The target is a DUF3786 domain-containing protein from the TACK group, possibly just one domain of the full protein. Its site is a largely hydrophobic patch of helices and adjoining loops, dotted with charged side chains, and the binder is a helical miniprotein of 64 residues. All structures and binding effects here are computed rather than measured, so they may be mistaken.

Target sequence: MEARSTLRPSDLIDIRGFEGGQAHHRFLVESLKQRLPVIKHLSRDDAARVAEALGGELVDFKIDEATEWALKVSPFKGFYIYFVLQRYSPEFEDRLLAFYNKEAPELGVPAEDASDFTVLYANAIIYAARRTLNRELPRLSRYL

Starting binder: EEDDNSDDYKVLRKAINISKDRISKPIDEDDKEFFKEVLFEELRELYGDNEDEAIFIVQSLMEL

Here is the predicted structure of the unmutated complex.
């Protein structure tokens, strides 16, 4: 029995919680924004299928009422990334955010590496979506 | 007691570094497939039984 309960914003950190994180915050925000045109097309059910393909799961986490889904993955033991989609369109631009478990910085992973892992998995979400869904998604590049 | 996952983190960082050190993408399909196998070997123990995750991560690494 492994059903998991609700997470609150105070239970997680963002990239700035890592050593050097302030210097990487803008880069990560822009990197996720670049992937948003594809990822924003994932419904809650789509995201659940993608999460499963990546060994992860959807979690019960809301930043606000616009939160469409929260997708948890783990690049390695003890390090968890939570990708959160907020759907505000058409009134405002949707947002894709990344959060981490509070313990992650204690693994000795600097922000530069955490940022790289996050972008790596954002790309993996796109590849998994293209494989598991029965529809075309927008392309970002010749490879994505 | 904290698990020592320093080795696991370093495996993934090494795979990223290997991918970034390429001056250009593979020239043809044989080179591309060989490089994928190199990345799979680097990541083999990290992802264990989750072949789908490994496949998607290797594809992601090919884009770096």
């Amino acid at each position: 029995m492994e059903a998991r309960s609700t997470l609150r914003p105070s239970d997680l950190i963002d990239i700035r919680g890592f050593e050097g994180g302030q210097a990487h915050h803008r880069f990560l925000v822009e990197s996720l924004k670049q992937r948003l045109p594809v990822i924003k097309h994932l419904s809650r059910d789509d995201a659940a299928r993608v999460a499963e393909a990546l060994g992860g799961e959807l979690v019960d986490f809301k930043i606000d009422e616009a939160t469409e889904w929260a997708l948890k993955v783990s690049p390695f033991k003890g390090f968890y990334i939570y990708f959160v989609l907020q759907r505000y369109s058409p009134e405002f631009e949707d947002r894709l955010l990344a959060f981490y478990n509070k313990e992650a910085p204690e693994l000795g992973v600097p922000a530069e590496d955490a940022s790289d892992f996050t972008v790596l998995y954002a790309n993996a979400i796109i590849y998994a979506a293209r494989r598991t869904l029965n529809r075309e998604l927008p392309r970002l590049s010749r490879y994505l | 007691e904290e698990d020592d996952n320093s080795d696991d983190y370093k495996v993934l960082r090494k795979a990223i570094n290997i991918s970034k050190d390429r001056i250009s993408k593979p020239i043809d399909e044989d080179d591309k497939e060989f490089f994928k196998e190199v990345l799979f070997e680097e990541l083999r123990e990290l992802y264990g039984d989750n072949e789908d995750e490994a496949i998607f991560i290797v594809q992601s690494l090919m884009e770096l």

The binder's first helix lies against target F76, D113 and F117, its third against target L54 and the stretch from L120 to R131. Each variant modifies the incumbent, the best design so far, and all replacements are in the binder.

We begin with E2K+I57A+E63P. E2 has no lasting contact, while on the third helix I57 rests on target L120 and Y121, and E63 on target Y127 and Y143. The result is a large predicted loss, with no reliable placement of the binder. Alanine probably gives up useful packing, and proline may disturb the helix end.

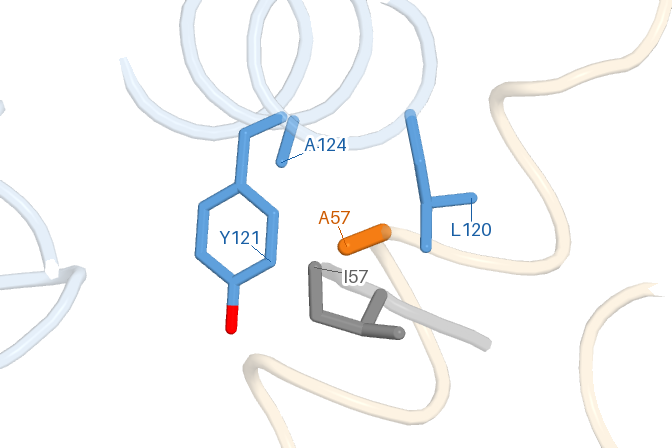
I57A near target L120, Y121 and A124, overlaid on the earlier pose, with the old side chain gray, the new one orange and target residues blue. In every panel, a dashed line is a polar contact in that particular model; the discussion ignores those that don't recur across predictions.

N50Q lengthens a loop residue that only grazes target A53, L54 and G55. It is predicted to destabilize the complex, and the binding mode becomes uncertain. Such faint contacts do not explain why.

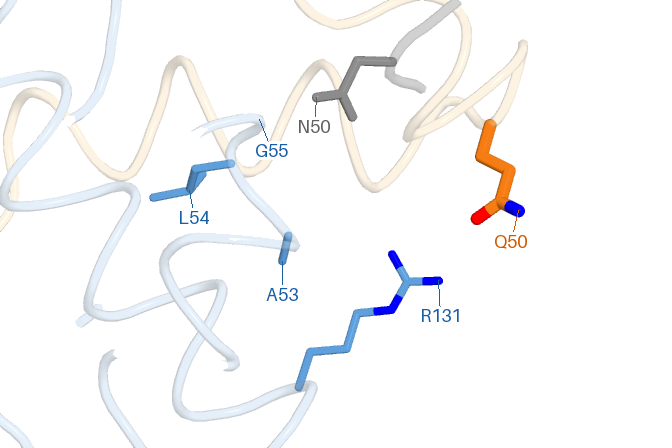
N50Q near target A53, L54, G55 and R131, overlaid on the earlier pose.

In N5A+R13K+E63N, loop residue N5 hydrogen-bonds to the backbone of target K77, R13 leans on target D113, and E63 lies against target Y127 and Y143. This is a predicted gain and becomes the incumbent. A5 merely brushes target L107, but K13 forms a salt bridge with D113, and N63 hydrogen-bonds to Y127 while keeping Y143. The new polar pairings plausibly help, though no single replacement can take the credit.

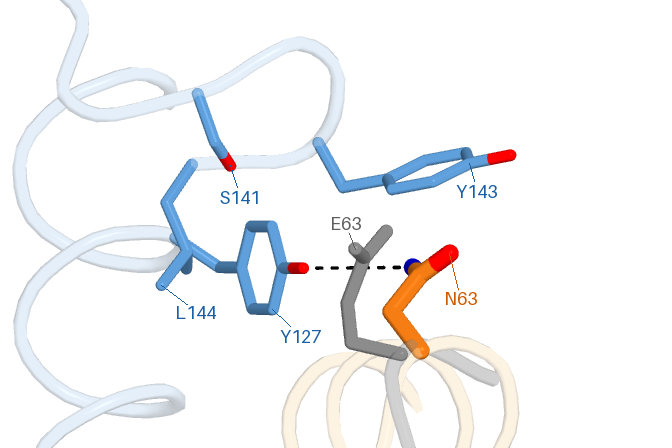
E63N with target Y127, S141, Y143 and L144.

Y9D replaces a first-helix tyrosine that packs among target F76, V109, D113 and F117 and hydrogen-bonds to D113. It is predicted to destabilize the complex severely, leaving no dependable pose. Presumably aspartate both vacates a hydrophobic niche and brings negative charge close to D113.

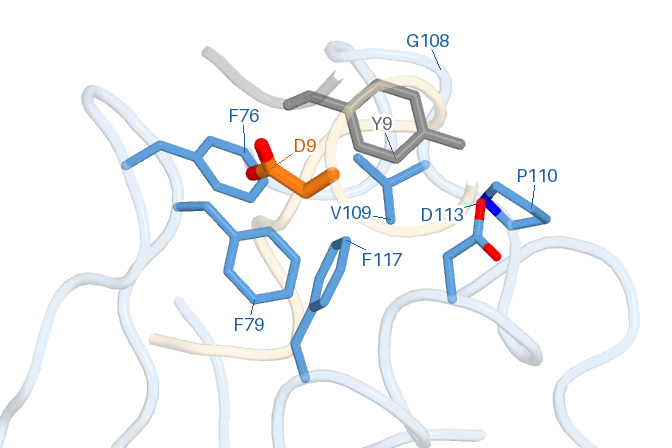
Y9D among target F76, V109, D113 and F117, overlaid on the earlier pose.

N50K changes the loop asparagine that skims target E52 through G55. Predicted stability is essentially unchanged, and the incumbent stays. The lysine makes no persistent contact, so it appears to have nothing to offer here.

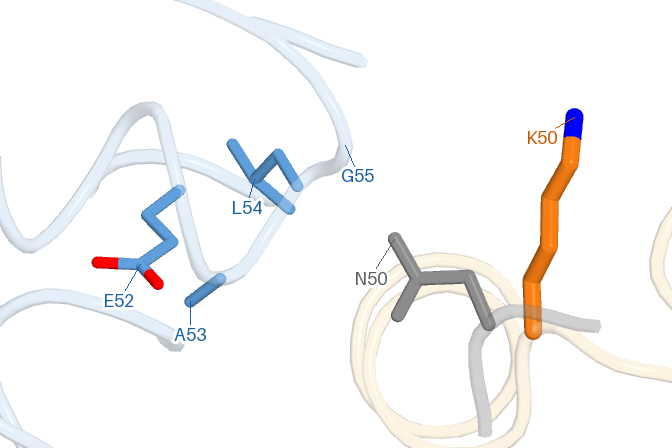
N50K beside target E52, A53, L54 and G55.

Next comes A5R+E53Q+L61Y. A5 brushes target L107; on the third helix, E53 lies on target L54 and hydrogen-bonds to target Y121, and L61 meets target L120. A large predicted loss follows, without a trustworthy pose. Tyrosine may crowd L120, but the three effects cannot be separated.

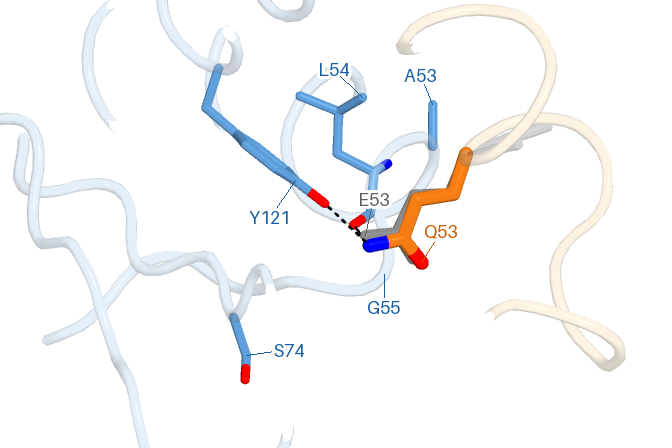
E53Q with target A53, L54, G55, S74 and Y121.

E53K reverses the charge of that same glutamate against target L54 and Y121. It is predicted to stabilize the complex greatly and is carried forward. K53 packs on both residues and trades the Y121 hydrogen bond for one to the backbone of target S74. Binder L12 and Y47 pick up target P75, while binder L46 lets go of target F76. Lysine likely fits because its long aliphatic stem covers hydrophobic surface while its amine reaches a backbone carbonyl.

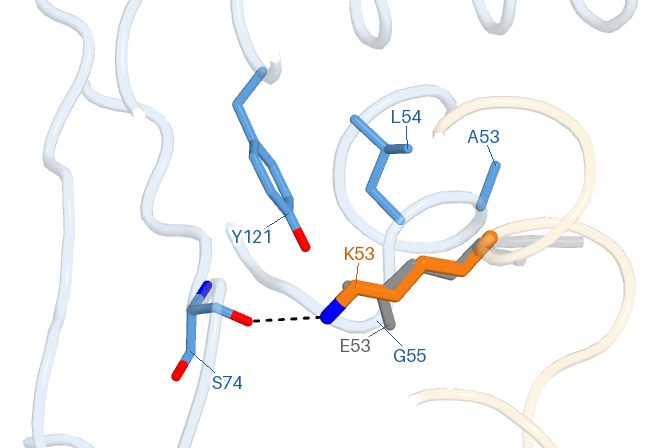
E53K with target A53, L54, G55, S74 and Y121.

D8Y+Y9F+F56R alters both contact helices. D8 touches target F76, Y9 occupies its niche beside target D113, and F56 covers target L54, Y127, A128 and R131. The predicted loss is large, and no convincing pose emerges. Phenylalanine cannot keep the hydrogen bond to D113, and arginine would put positive charge near R131; either could contribute.

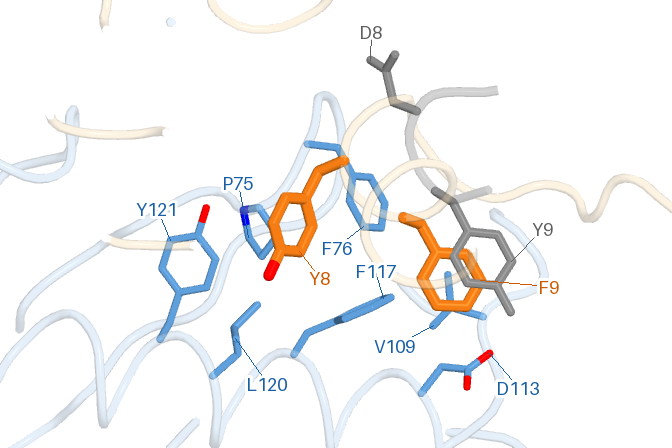
Y9F and D8Y near target F76, V109, D113 and F117, overlaid on the earlier pose.

In L12A+I16P+L64V, L12 sits on target P75, F76 and F117, I16 on F117, and the terminal L64 on target L120. Together they are predicted to destabilize the complex markedly, and the binder finds no settled position. Lost hydrophobic bulk and a proline within the first helix are the likely causes.

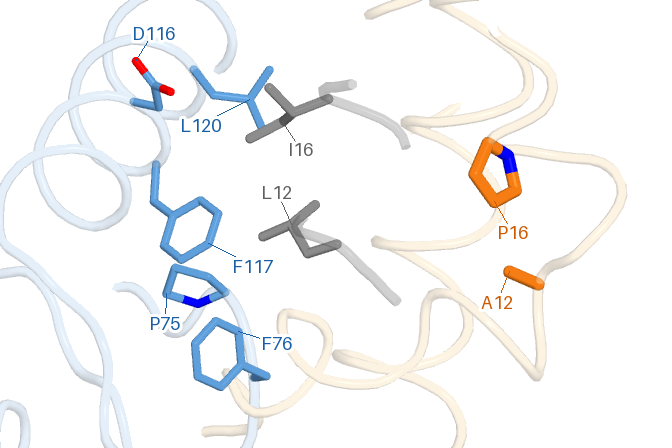
L12A and I16P near target P75, F76 and F117, overlaid on the earlier pose.

D52L+I55Q+F56I reworks the early third helix, where D52 grazes target A53, I55 grazes target R131, and F56 spans target L54, Y127, A128 and R131. The set is predicted to stabilize the complex and becomes the incumbent. L52 now packs on A53, Q55 hydrogen-bonds to R131, and I56 exchanges Y127 for target A124. Binder K53 adds a hydrogen bond to the L54 backbone, and binder S6 pairs backbone to backbone with target L107. The gain may reflect better matching overall, with nonpolar side chains facing alanines and an amide facing arginine.

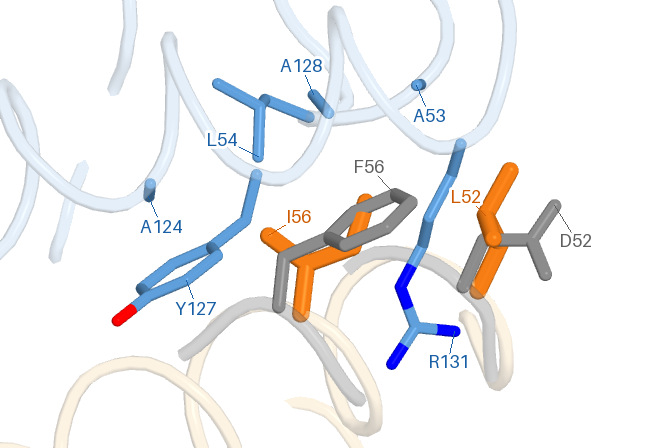
F56I and D52L with target A53, L54, A124, Y127, A128 and R131.

Of the residues in D28S+E42Y+I57L, only I57 steadily touches the target, at Y121. The variant gives a predicted loss. S28 and Y42 stay out of the interface, and L57 extends to target L120 and A124, but binder S6 releases target L107 and binder Q59 loses its hydrogen bond to target R131. Leucine may shift how the binder sits, although Y42 could also act through the fold.

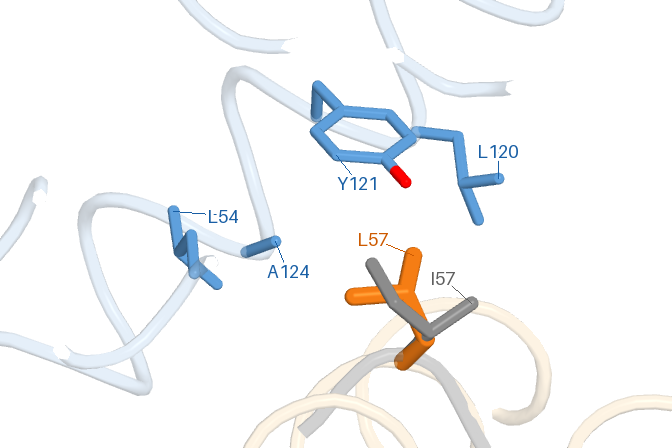
I57L with target L54, L120, Y121 and A124.

D3L+D28S+S60V combines two loop positions that lack stable contacts with S60, which hydrogen-bonds to the backbone of target L120 and packs on L120 and target Y127. There is no appreciable predicted change, so the incumbent is kept. V60 adds packing on target N123 and A124, perhaps offsetting the loss of the serine's hydrogen bond and of the one from binder Q59 to target R131.

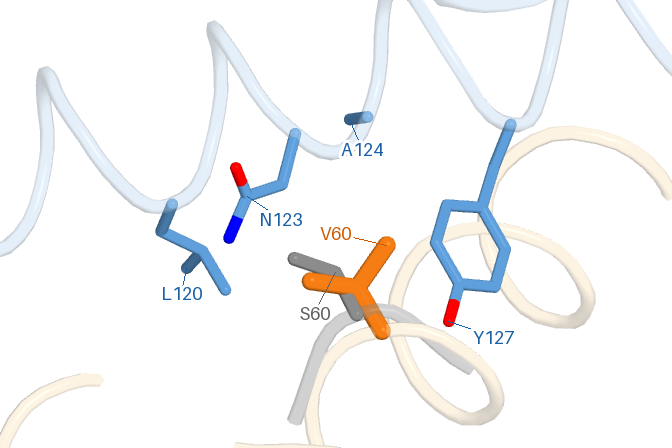
S60V with target L120, N123, A124 and Y127.

Y47F+A54V+S60V changes that serine again, along with the noncontacting A54 and the second helix's Y47, which rests on target P75 and hydrogen-bonds to its backbone and to target Y121. This is predicted to destabilize the complex. V60 packs as before and V54 stays clear, but F47 hardly reaches either partner, and binder S6 leaves target L107. Since S60V was tolerated in the previous variant, the missing tyrosine hydroxyl is the leading suspect.

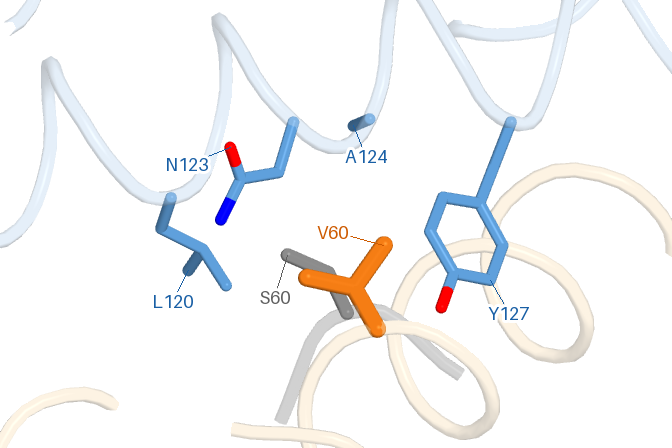
S60V, in the variant with Y47F and A54V, beside target L120, N123, A124 and Y127.

In A5D+K13A+I57M, A5 skims target L107 and G108, K13 forms the salt bridge to target D113, and I57 rests on target Y121. The outcome is a large predicted loss. D5 reaches target K77 and M57 adds target L120, yet A13 only brushes target F117, and binder S6 and D8 lose target L107 and F76, respectively. Removing the salt bridge probably loosens the first helix, though the other replacements may share the blame.

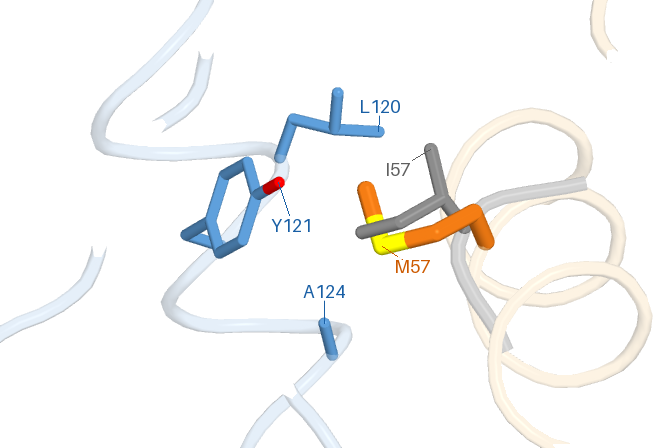
I57M with target L120, Y121 and A124.

D8F+K13G+I56Y affects D8 on target F76, the K13 salt bridge, and I56 against target L54, A124, A128 and R131. It is predicted to destabilize the complex strongly, and the pose is unresolved. Glycine removes the bridge and favors helix fraying, while tyrosine may suit the surface at position 56 poorly.

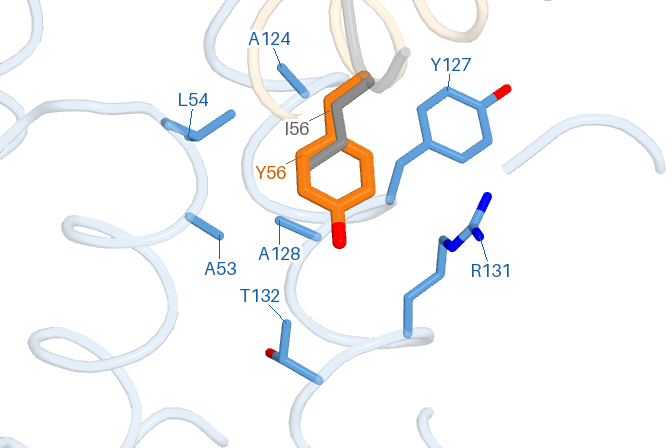
I56Y with target L54, A124, Y127, A128 and R131.

D8F+Y47W+L52A takes D8 on target F76, Y47 between target P75 and Y121, and L52 on target A53. Here the predicted loss is large. F8 still meets F76, but W47 only grazes Y121, A52 leaves A53, and binder L12 and S6 lose F76 and target L107, respectively. Tryptophan seems unable to reproduce the tyrosine's hydrogen bonds, though its effect is not isolated.

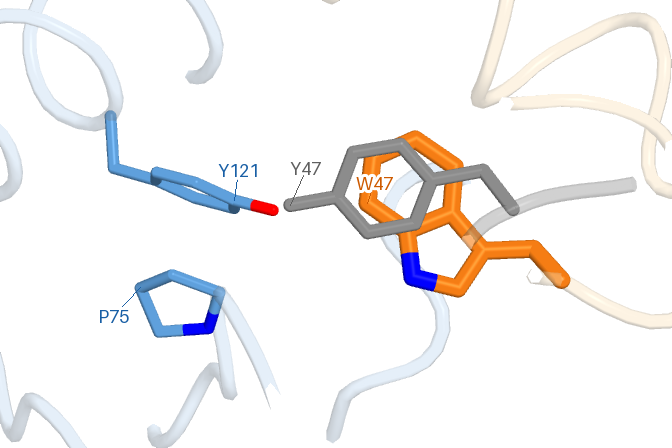
W47 replacing Y47 beside target P75 and Y121.

The best design overall is the starting binder with N5A+R13K+D52L+E53K+I55Q+F56I+E63N, a large predicted gain over the start, with a confidently modelled interface.

Final binder: EEDDASDDYKVLKKAINISKDRISKPIDEDDKEFFKEVLFEELRELYGDNELKAQIIVQSLMNL

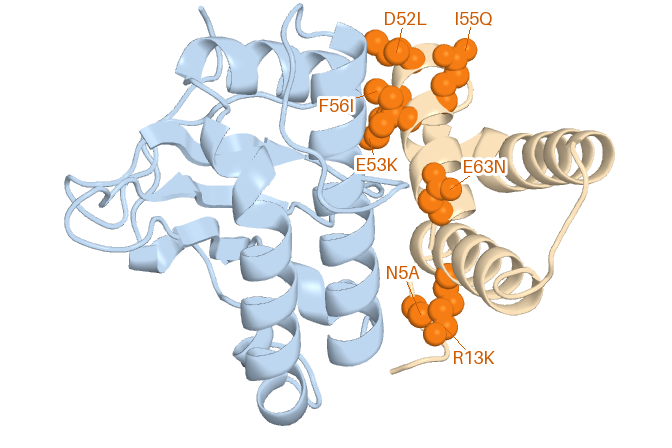
The final complex, with the target pale blue, the binder pale orange and side chains that differ from the start as orange spheres.

For this target, the predictions favor a first helix with tyrosine at binder position 9, hydrophobic side chains at 12 and 16 over target F76 and F117, and lysines at 13 and 20 facing target D113 and D116. Around target Y121, they favor binder Y47 with its hydroxyl intact and, most clearly, lysine at 53 reaching the target's backbone. The third helix does best with aliphatic side chains at 52, 56, 57 and 61, and with amides at 55, 59 and 63 for target R131 and Y127; position 60 appears to accept serine or valine.

The predictions argue against aspartate at binder position 9 and glutamine at 50. Less certainly, since these came in combinations, they disfavor proline or glycine in the contact helices, trimming interface residues such as L12, K13 or I57 to alanine, and adding aromatic bulk at 8. Extra local packing does not by itself bring a predicted gain, especially when contacts elsewhere are lost.